# Mutational analysis of a nanobody designed against a DUF4864 protein

The target was a DUF4864 domain-containing protein from Nitrobacteraceae: MIPCWPRFRSIVTAAGLLLISAMRPASALDMPSPFVQEVLIKSILVSLNDAVAANNFTVFHAKISKPFRDQFPPDKLKTIFKDLVDKHAVFDAVVAKPIVLDEDAKVDDKGVLRLKGHFDTTPKQVKYQLGFIPSDGAWKLSGISIDIE

The starting binder was a nanobody (VHH): QVQLQESGGGLVQAGDSLRLSCAASGRTFSRYTMGWFRQAPGKEREFVAGIIAGVDITHYADFVKGRFTISRDNVKNTVYLQMNSLKPEDTAVYYCAAIRGAAYDDGSEVYDYWGQGTQVTVSS

Structure prediction before any mutation:
């Protein structure tokens, strides 16, 4: 009989030596958890839904990243989503549906958090691709693709 | 489904102009966001210009600096890239890309449909 060799010695030593590397500045954002990813996705989609419903993009504009905000004043940002406004799109049912991932979340070579998936909402599916960058100490929207069909 | 075919590439001199075309097959072309990308040898594919579905709002990569203009003709199902003041560093294969719906993003991974590309070579 070979006794089971304890593995505990290696674990204790490694834990003691790694504490220094964990003290990174708060301005360097980590990959968000799946829970935080869901909050990012659903909150931005609800904000867009509200902007479409009100035909007023001031609040949505304030939530997006600084480079995106600077390129598109609220009136110009409204015109990007004119098709959704004109057809009176309603897609806030996403809050009651689970996310279906089409791709694993990743941060690309340019530091953009990429989130790609869809919601099996009725009568129409909501497909999204969202890009987020660090802006004002948080992940803020830098790119968006949305298709409701 | 949309199928894309680029044309209009070729060999030109620095300072010249060139117009690329991208013909799209299928109905509802106006519902697609269109983009141009380029890839030089040994480099990653990079965004050049985009035009958003349902509207004629355009956006450009910083290196364009007003030299290129994207436009589209929804009757002909064609998107164009007018390239002026060409430089040797503009030498690349240029790709047309498409995604259904409104999109504002410079990432190639956002686009679902791609053409085969057209070579642009700018000699000094």
């Amino acid at each position: 009989m070979i006794p089971c060799w304890p593995r505990f010695r290696s674990i204790v030593t490694a834990a003691g030596l790694l504490l220094i590397s964990a003290m990174r500045p708060a301005s360097a954002l980590d990959m968000p958890s799946p829970f935080v990813q869901e909050v990012l996705i659903k909150s931005i989609l609800v904000s867009l839904n509200d902007a479409v419903a009100a035909n007023n993009f001031t609040v949505f504009h304030a939530k997006i990243s600084k480079p995106f905000r600077d390129q598109f004043p609220p009136d110009k940002l409204k015109t990007i989503f004119k098709d959704l406004v004109d057809k009176h799109a309603v897609f806030d049912a996403v809050v009651a549906k689970p996310i279906v991932l089409d791709e694993d979340a990743k941060v690309d070579d340019k530091g953009v958090l990429r989130l790609k998936g869809h919601f099996d909402t009725t009568p129409k599916q909501v497909k999204y691709q969202l890009g987020f960058i660090p802006s004002d100490g948080a992940w803020k929207l830098s790119g968006i693709s949305i298709d409701i069909e | 489904q949309v199928q894309l075919q680029e044309s209009g590439g070729g060999l030109v001199q620095a300072g010249d102009s060139l117009r690329l075309s991208c013909a799209a097959s299928g109905r509802t072309f106006s519902r697609y966001t269109m983009g141009w990308f380029r890839q030089a040898p040994g480099k990653e594919r990079e965004f050049v210009a985009g035009i958003i579905a349902g509207v004629d709002i355009t956006h450009y990569a910083d290196f364009v600096k007003g030299r290129f203009t994207i436009s589209r003709d929804n009757v002909k199902n064609t998107v164009y890239l007018q390239m002026n003041s060409l430089k040797p560093e503009d030498t690349a294969v240029y790709y047309c890309a498409a995604i259904r719906g409104a999109a504002y993003d410079d990432g190639s991974e956002v686009y679902d449909y791609w053409g085969q590309g057209t070579q642009v070579t700018v000699s000094s």

Residues are numbered sequentially along each chain, not by an antibody scheme. At the site, the target's helical side presented Phe68, Gln71, Thr79 and Ile80, together with loop residue Phe72, while its strands presented Arg114, Gln129 and Gly143 to Asp147. The binder's CDR2 lay against the helical side, and its CDR3 formed backbone hydrogen bonds with target Ile144 and Ile146.

All structures and effects came from computational predictions, and none was measured. Each step was compared with the parent, the best design up to that point.

1. Y104A shortened a CDR3 tyrosine that lay against target Phe68, Gln71 and Phe72 and hydrogen-bonded to Gln71. The mutation was predicted to impair binding. Alanine kept the backbone bond to target Ile144 and touched both phenylalanines, but no longer reached Gln71. In this parent, the lost ring and hydroxyl apparently went uncompensated.

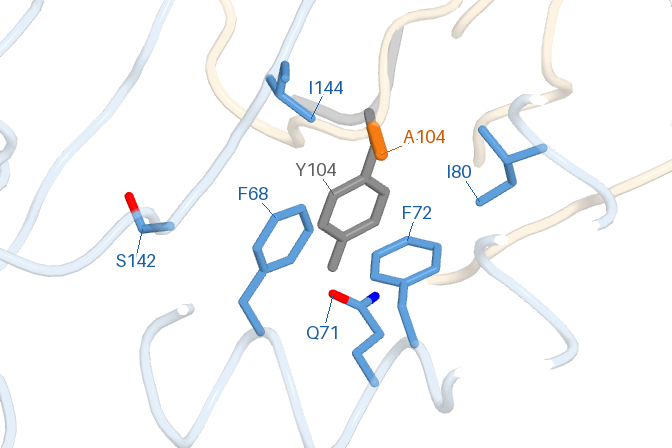
Y104A beside target Phe68, Gln71 and Phe72, with the old side chain gray, the new one orange and target residues blue. These views use one predicted model apiece and draw its polar contacts as dashes; the text goes by what most predictions agree on, which may be fewer bonds.

2. I57V+A103I+G107R changed binder Ile57, which touched target Phe72 and Thr79, Ala103, which rested on target Ser145, and Gly107, which grazed target Arg114. The combination was expected to hurt severely. No reliable complex was obtained. Added bulk in CDR3 may have prevented a close fit, but the three effects could not be separated.

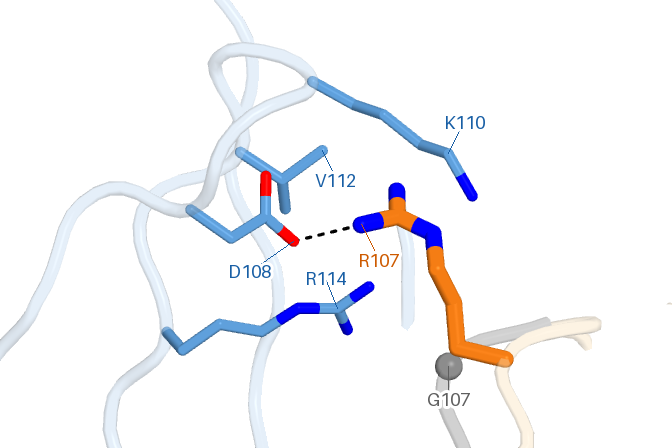
G107R near target Asp108, Lys110 and Arg114.

3. I99T replaced a CDR3 isoleucine in marginal contact with target Gln129 and Ser145. Predicted binding was greatly impaired, and the binder could not be placed with confidence. Such light contacts did not explain the loss; the hydrophobic side chain may have supported the loop's shape.

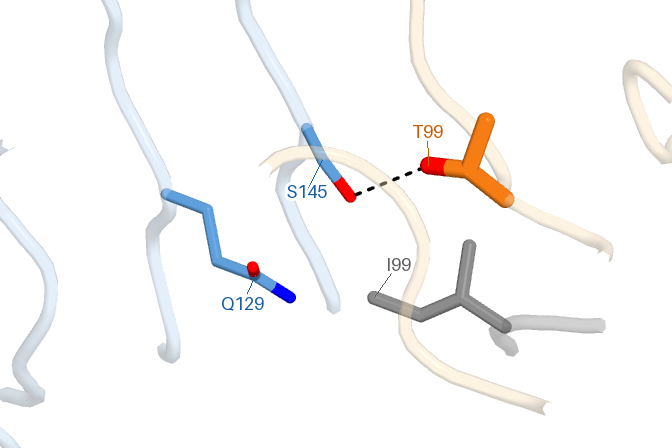
I99T beside target Gln129 and Ser145.

4. I57H+Y104T altered binder Ile57, on target Phe72 and Thr79, and binder Tyr104, on target Phe68, Gln71 and Phe72. This pair was expected to hurt. Histidine met target Lys76 and Ile80, while threonine lost Gln71, reached Ile80 and added a hydrogen bond to the Ile144 backbone. These polar groups may have suited the largely hydrophobic patch poorly.

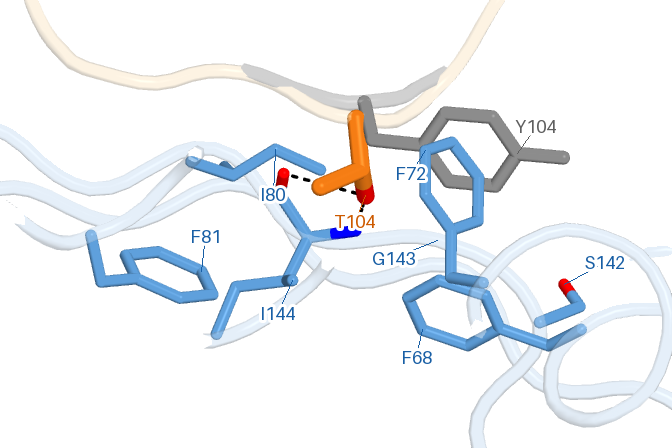
Y104T among target Phe68, Phe72, Ile80 and Ile144.

5. G107A added a methyl group to the CDR3 glycine that grazed target Arg114. It was predicted to improve binding, and the variant became the parent. Alanine made no closer contact, although binder Arg100 gained a salt bridge to target Glu149 and binder Glu109 switched its bridge from target Arg114 to Lys106. The benefit was probably indirect, perhaps through a less flexible loop.

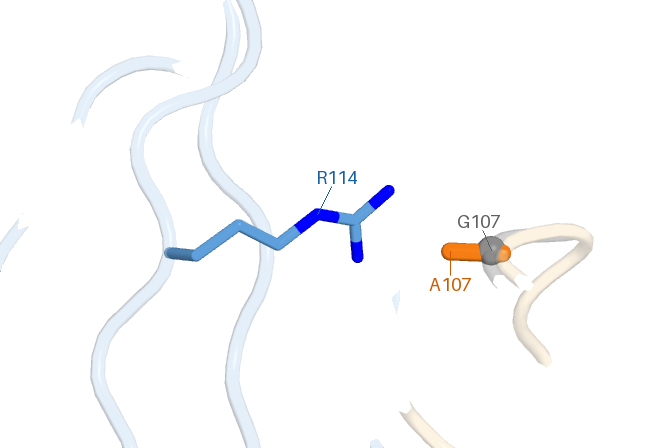
G107A next to target Arg114.

6. I57L+D105N changed binder Ile57, then touching target Thr79, and binder Asp105, which formed a salt bridge with target Arg114 and lay on Gly143. The step was expected to hurt substantially. Leucine added contacts with target Phe72 and Ile80, while asparagine exchanged the salt bridge for a hydrogen bond to target Ser145. Loss of the charge was the likelier cause.

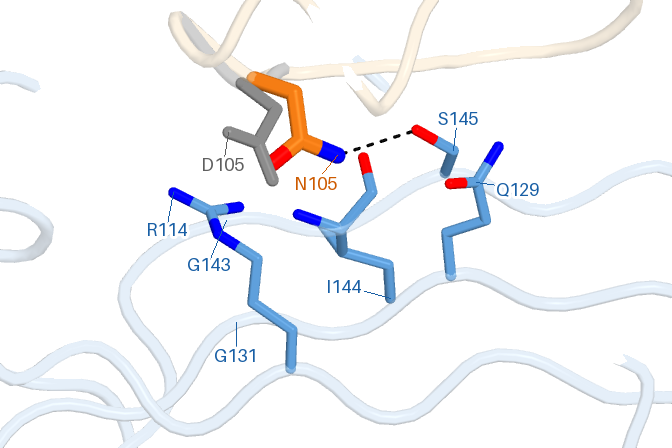
D105N with target Arg114, Gly143 and Ser145.

7. I52V+G54K+I99V affected binder Ile52, on target Ile80, Gly54, which had no stable partner, and Ile99, at the edge of target Gln129 and Ser145. Predicted binding was essentially unchanged, and the parent was retained. Binder Lys54 formed a salt bridge with target Asp83, Val52 nearly lost target Ile80, and Val99 kept its light contacts. Gains and losses may have cancelled.

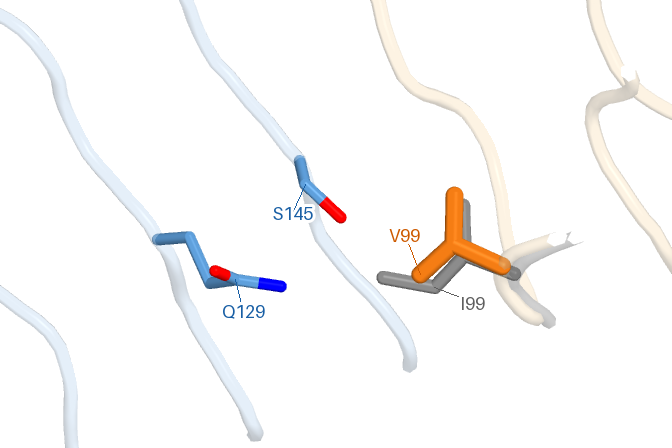
I99V beside target Gln129 and Ser145.

8. I57F+A103S+Y104A replaced binder Ile57, on target Thr79, Ala103, on target Ser145, and Tyr104, on target Phe68, Gln71 and Phe72. Together the mutations were expected to help, and all three were carried forward. Phenylalanine spanned target Lys76, Thr79 and Ile80, serine hydrogen-bonded to Ser145, and alanine settled among Phe68, Phe72, Ile80 and Phe81. Binder Asp106 took over hydrogen bonding to target Gln71. Since Y104A alone had been unfavorable, its effect seemed to depend on the surrounding residues.

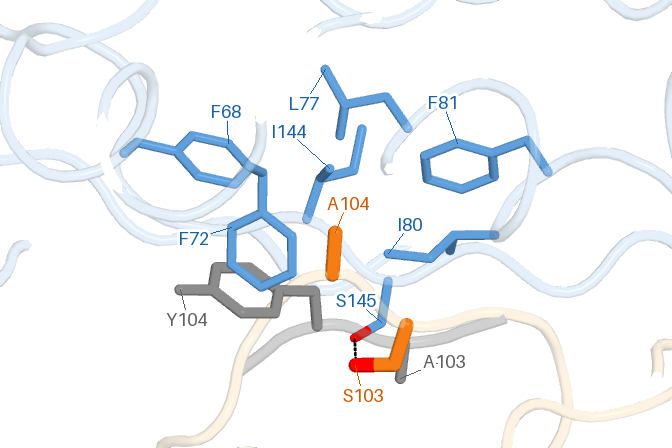
Y104A+A103S with target Phe68, Phe72, Ile80, Phe81 and Ser145.

9. D105I put a hydrophobic side chain in place of the aspartate that paired with target Arg114 and touched Gly143. A large impairment of binding was predicted. Isoleucine made only a backbone hydrogen bond to target Gln71, and binder Ser103 lost its bond to target Ser145. This single mutation suggested that the aspartate anchored CDR3 against the strands.

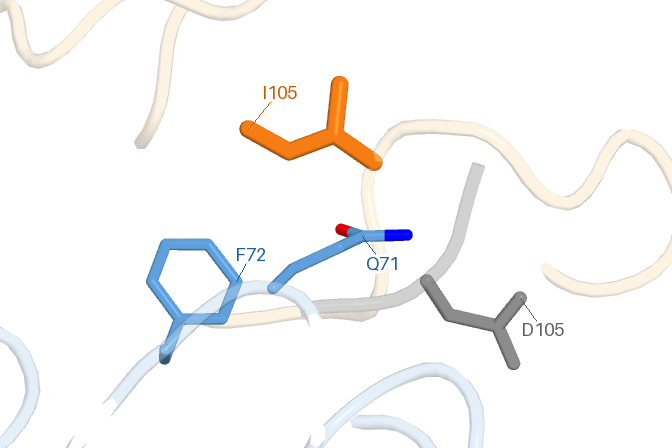
D105I near target Gln71 and Phe72, with the old binder laid onto the new pose.

10. S103Y+D105E enlarged binder Ser103, hydrogen-bonded to target Ser145, and binder Asp105, on target Arg114 and Gly143. The pair was expected to hurt badly. The binder shifted, with tyrosine lying on target Gly143 and Ile144 and glutamate keeping only the salt bridge. Charge alone was thus insufficient, and one or both side chains were probably too large.

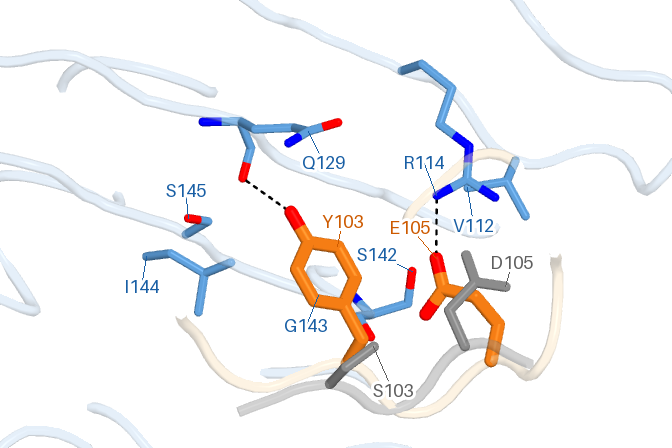
S103Y+D105E near target Arg114, Gly143 and Ile144, with the old binder laid onto the new pose.

11. S103Y+D105S+D112R changed the same two positions and binder Asp112, which formed a salt bridge with target Lys116 and a hydrogen bond with Gln129. This step was predicted to impair binding severely and gave no dependable pose. Removing two acids and adding an arginine opposite basic target residues plausibly contributed, as did the tyrosine's bulk.

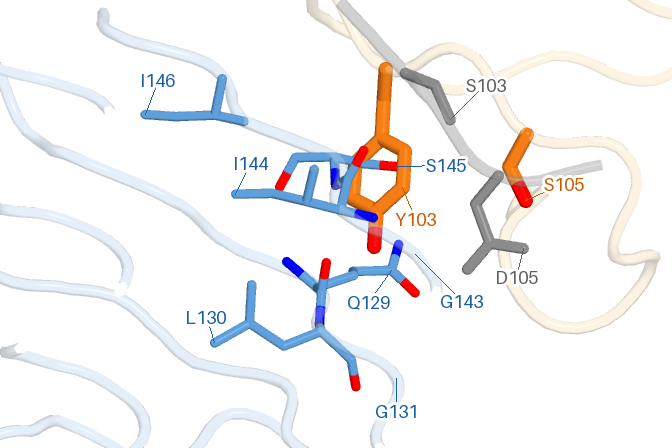
S103Y+D105S near target Gln129, Gly143 and Ser145, with the variant laid onto the parent's pose.

12. G54E+F57L altered binder Gly54, just within reach of target Asp83, and binder Phe57, on target Lys76, Thr79 and Ile80. The expected effect was neutral, so the parent stayed. Leucine preserved all three contacts, and glutamate touched target Asp83 despite their like charges. Charge at binder position 54 appeared to matter little.

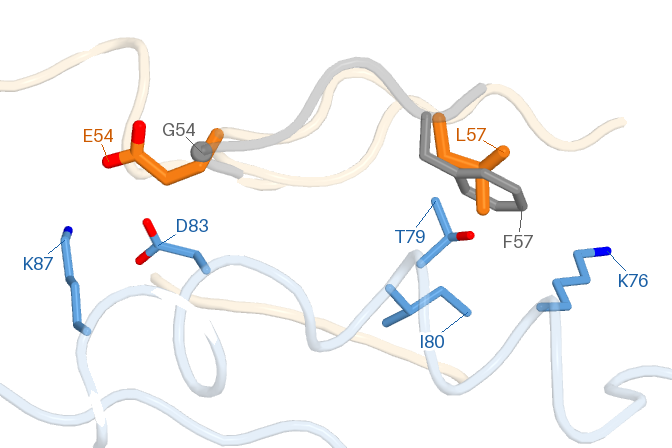
G54E+F57L with target Lys76, Thr79, Ile80 and Asp83.

13. I99V+A104G trimmed binder Ile99, which brushed target Gln129 and Ser145, and binder Ala104, seated among target Phe68, Phe72, Ile80 and Phe81. The mutations were predicted to impair binding. Valine's contacts were unchanged, whereas glycine retained only the backbone bond to target Ile144. With I99V tolerated in step 7, the missing alanine methyl was the more probable cause.

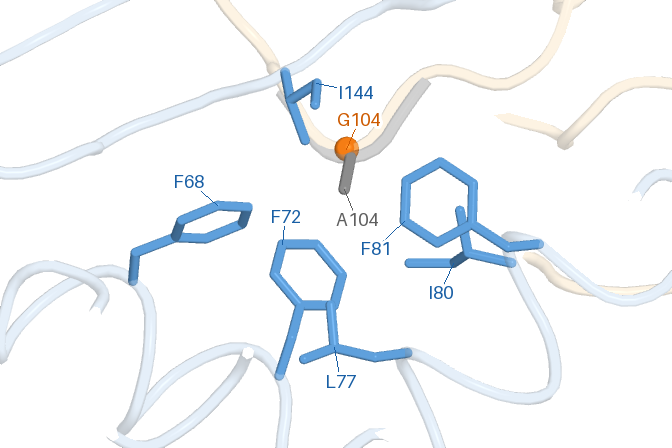
A104G among target Phe68, Phe72, Ile80 and Phe81.

14. G54K+D106F replaced binder Gly54, marginally touching target Asp83, and binder Asp106, hydrogen-bonded to target Gln71. Binding was predicted to improve, and this variant became the parent. Lysine lay against target Asp83, and the new phenylalanine against Phe72. Binder Phe57 also reached target Phe72, and binder His59 bonded to target Gln71. Aromatic packing was a plausible source of the gain, although neither mutation was tested alone.

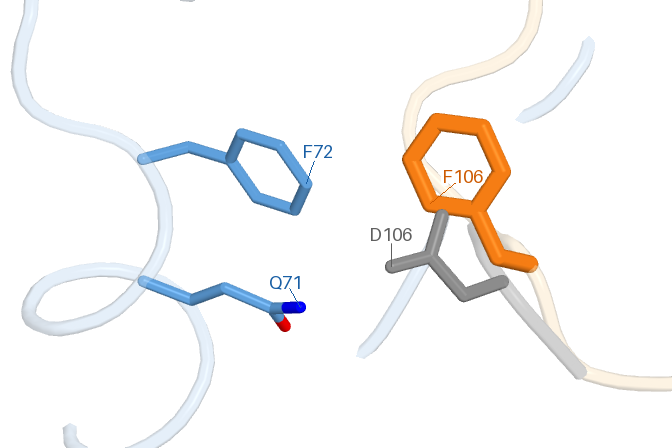
D106F beside target Gln71 and Phe72.

15. A102S+S103G changed binder Ala102, which touched target Phe81 and bonded to the Ile146 backbone, and binder Ser103, which rested on target Ser145. The step was expected to hurt. The backbone bond survived, but serine lost target Phe81, glycine made only glancing contacts, and binder Ala104 lost target Ile80 and Phe81. The loop probably fitted less snugly.

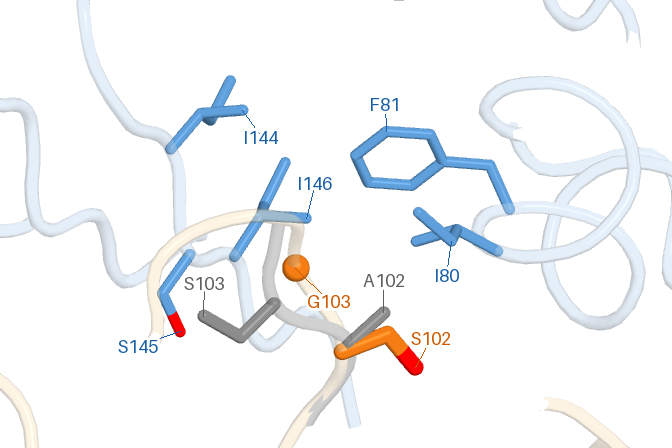
A102S+S103G with target Phe81, Ser145 and Ile146.

16. I99T+S103P altered binder Ile99, now against target Gln129, and binder Ser103, against target Ser145. Predicted binding was sharply impaired, with no trustworthy placement of the binder. I99T alone had done as much in step 3, so the contribution of proline, which generally disrupts strand pairing, remained unknown.

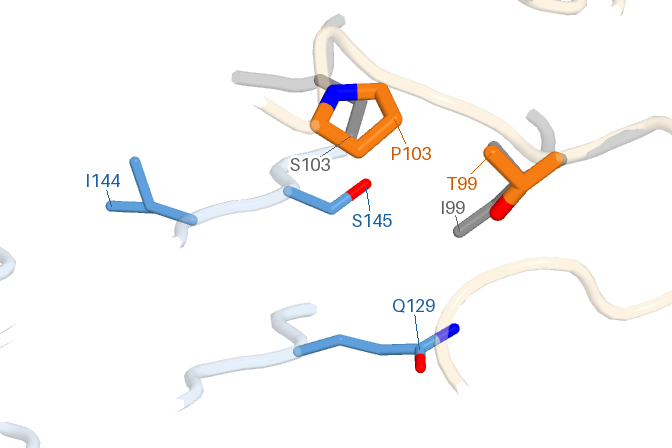
I99T+S103P near target Gln129, Ile144 and Ser145, with the variant laid onto the parent's pose.

17. F57I restored the starting residue where phenylalanine covered target Phe72, Lys76, Thr79 and Ile80. The reversion was expected to hurt. Isoleucine reached only target Thr79, and binder His59 lost target Gln71 and Phe72. The beta-branched side chain apparently could not span this surface as the ring had.

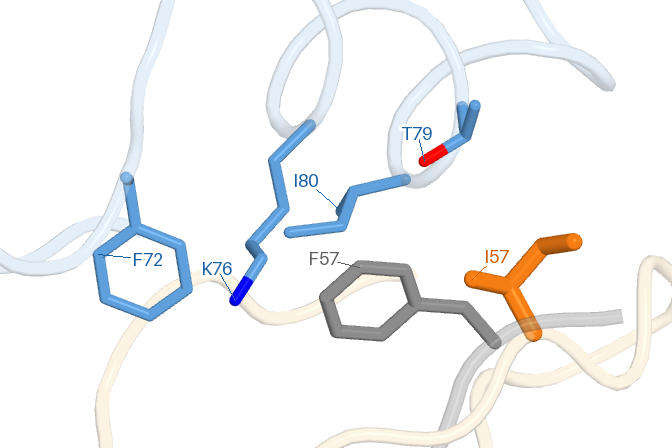
F57I with target Phe72, Lys76, Thr79 and Ile80.

18. F57V+D105N replaced the same phenylalanine and the aspartate paired with target Arg114. The combination was predicted to impair binding. Valine touched only target Thr79, and asparagine stayed on Gly143 without the salt bridge. Both losses probably contributed, in keeping with steps 9 and 17.

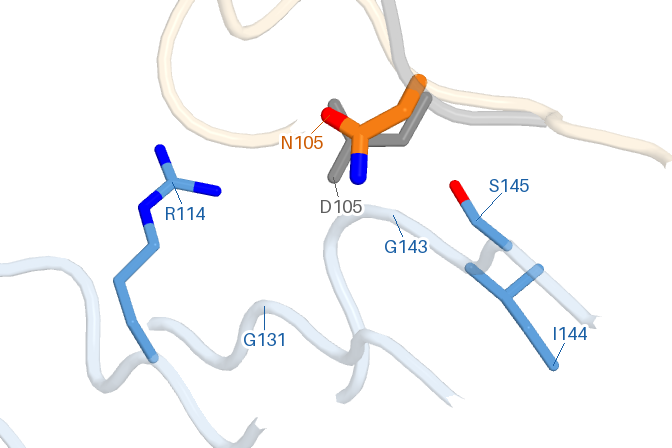
D105N beside target Arg114, Gly143 and Ser145.

The best design came from step 14 and carried G54K+I57F+A103S+Y104A+D106F+G107A. Its complex was modelled with confidence, and its predicted binding was far better than that of the starting nanobody.

Final sequence: QVQLQESGGGLVQAGDSLRLSCAASGRTFSRYTMGWFRQAPGKEREFVAGIIAKVDFTHYADFVKGRFTISRDNVKNTVYLQMNSLKPEDTAVYYCAAIRGASADFASEVYDYWGQGTQVTVSS

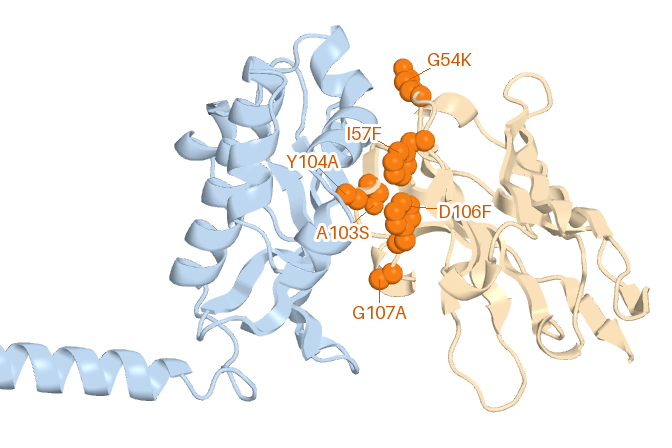
The final complex, with the target pale blue, the binder pale orange and side chains that differ from the start as orange spheres.

Overall, the predictions favored a CDR3 paired backbone to backbone with target Ile144 and Ile146, bearing small side chains at binder positions 102 to 104. Alanine, serine and alanine fitted there, although Ala104 was favored only alongside other mutations. Binder Asp105 appeared to anchor the loop at target Arg114, with further salt bridges from binder Asp112 to target Lys116 and Lys127 and from binder Arg100 to target Asp147. A hydrophobic residue at binder position 99 and alanine at 107 were also favored, possibly for loop support.

On the helical side, the predictions favored broad hydrophobic coverage from target Phe72 to Ile80, supplied by binder Phe57 with Phe106 alongside. Leucine at position 57 was tolerated in one combination, and position 54 accepted either charge. The designs to avoid, by these predictions, were those that replaced Asp105, placed threonine at 99, exchanged Phe57 for a beta-branched residue or, on evidence from combined mutations only, put a bulky residue at 103 or glycine at 103 or 104.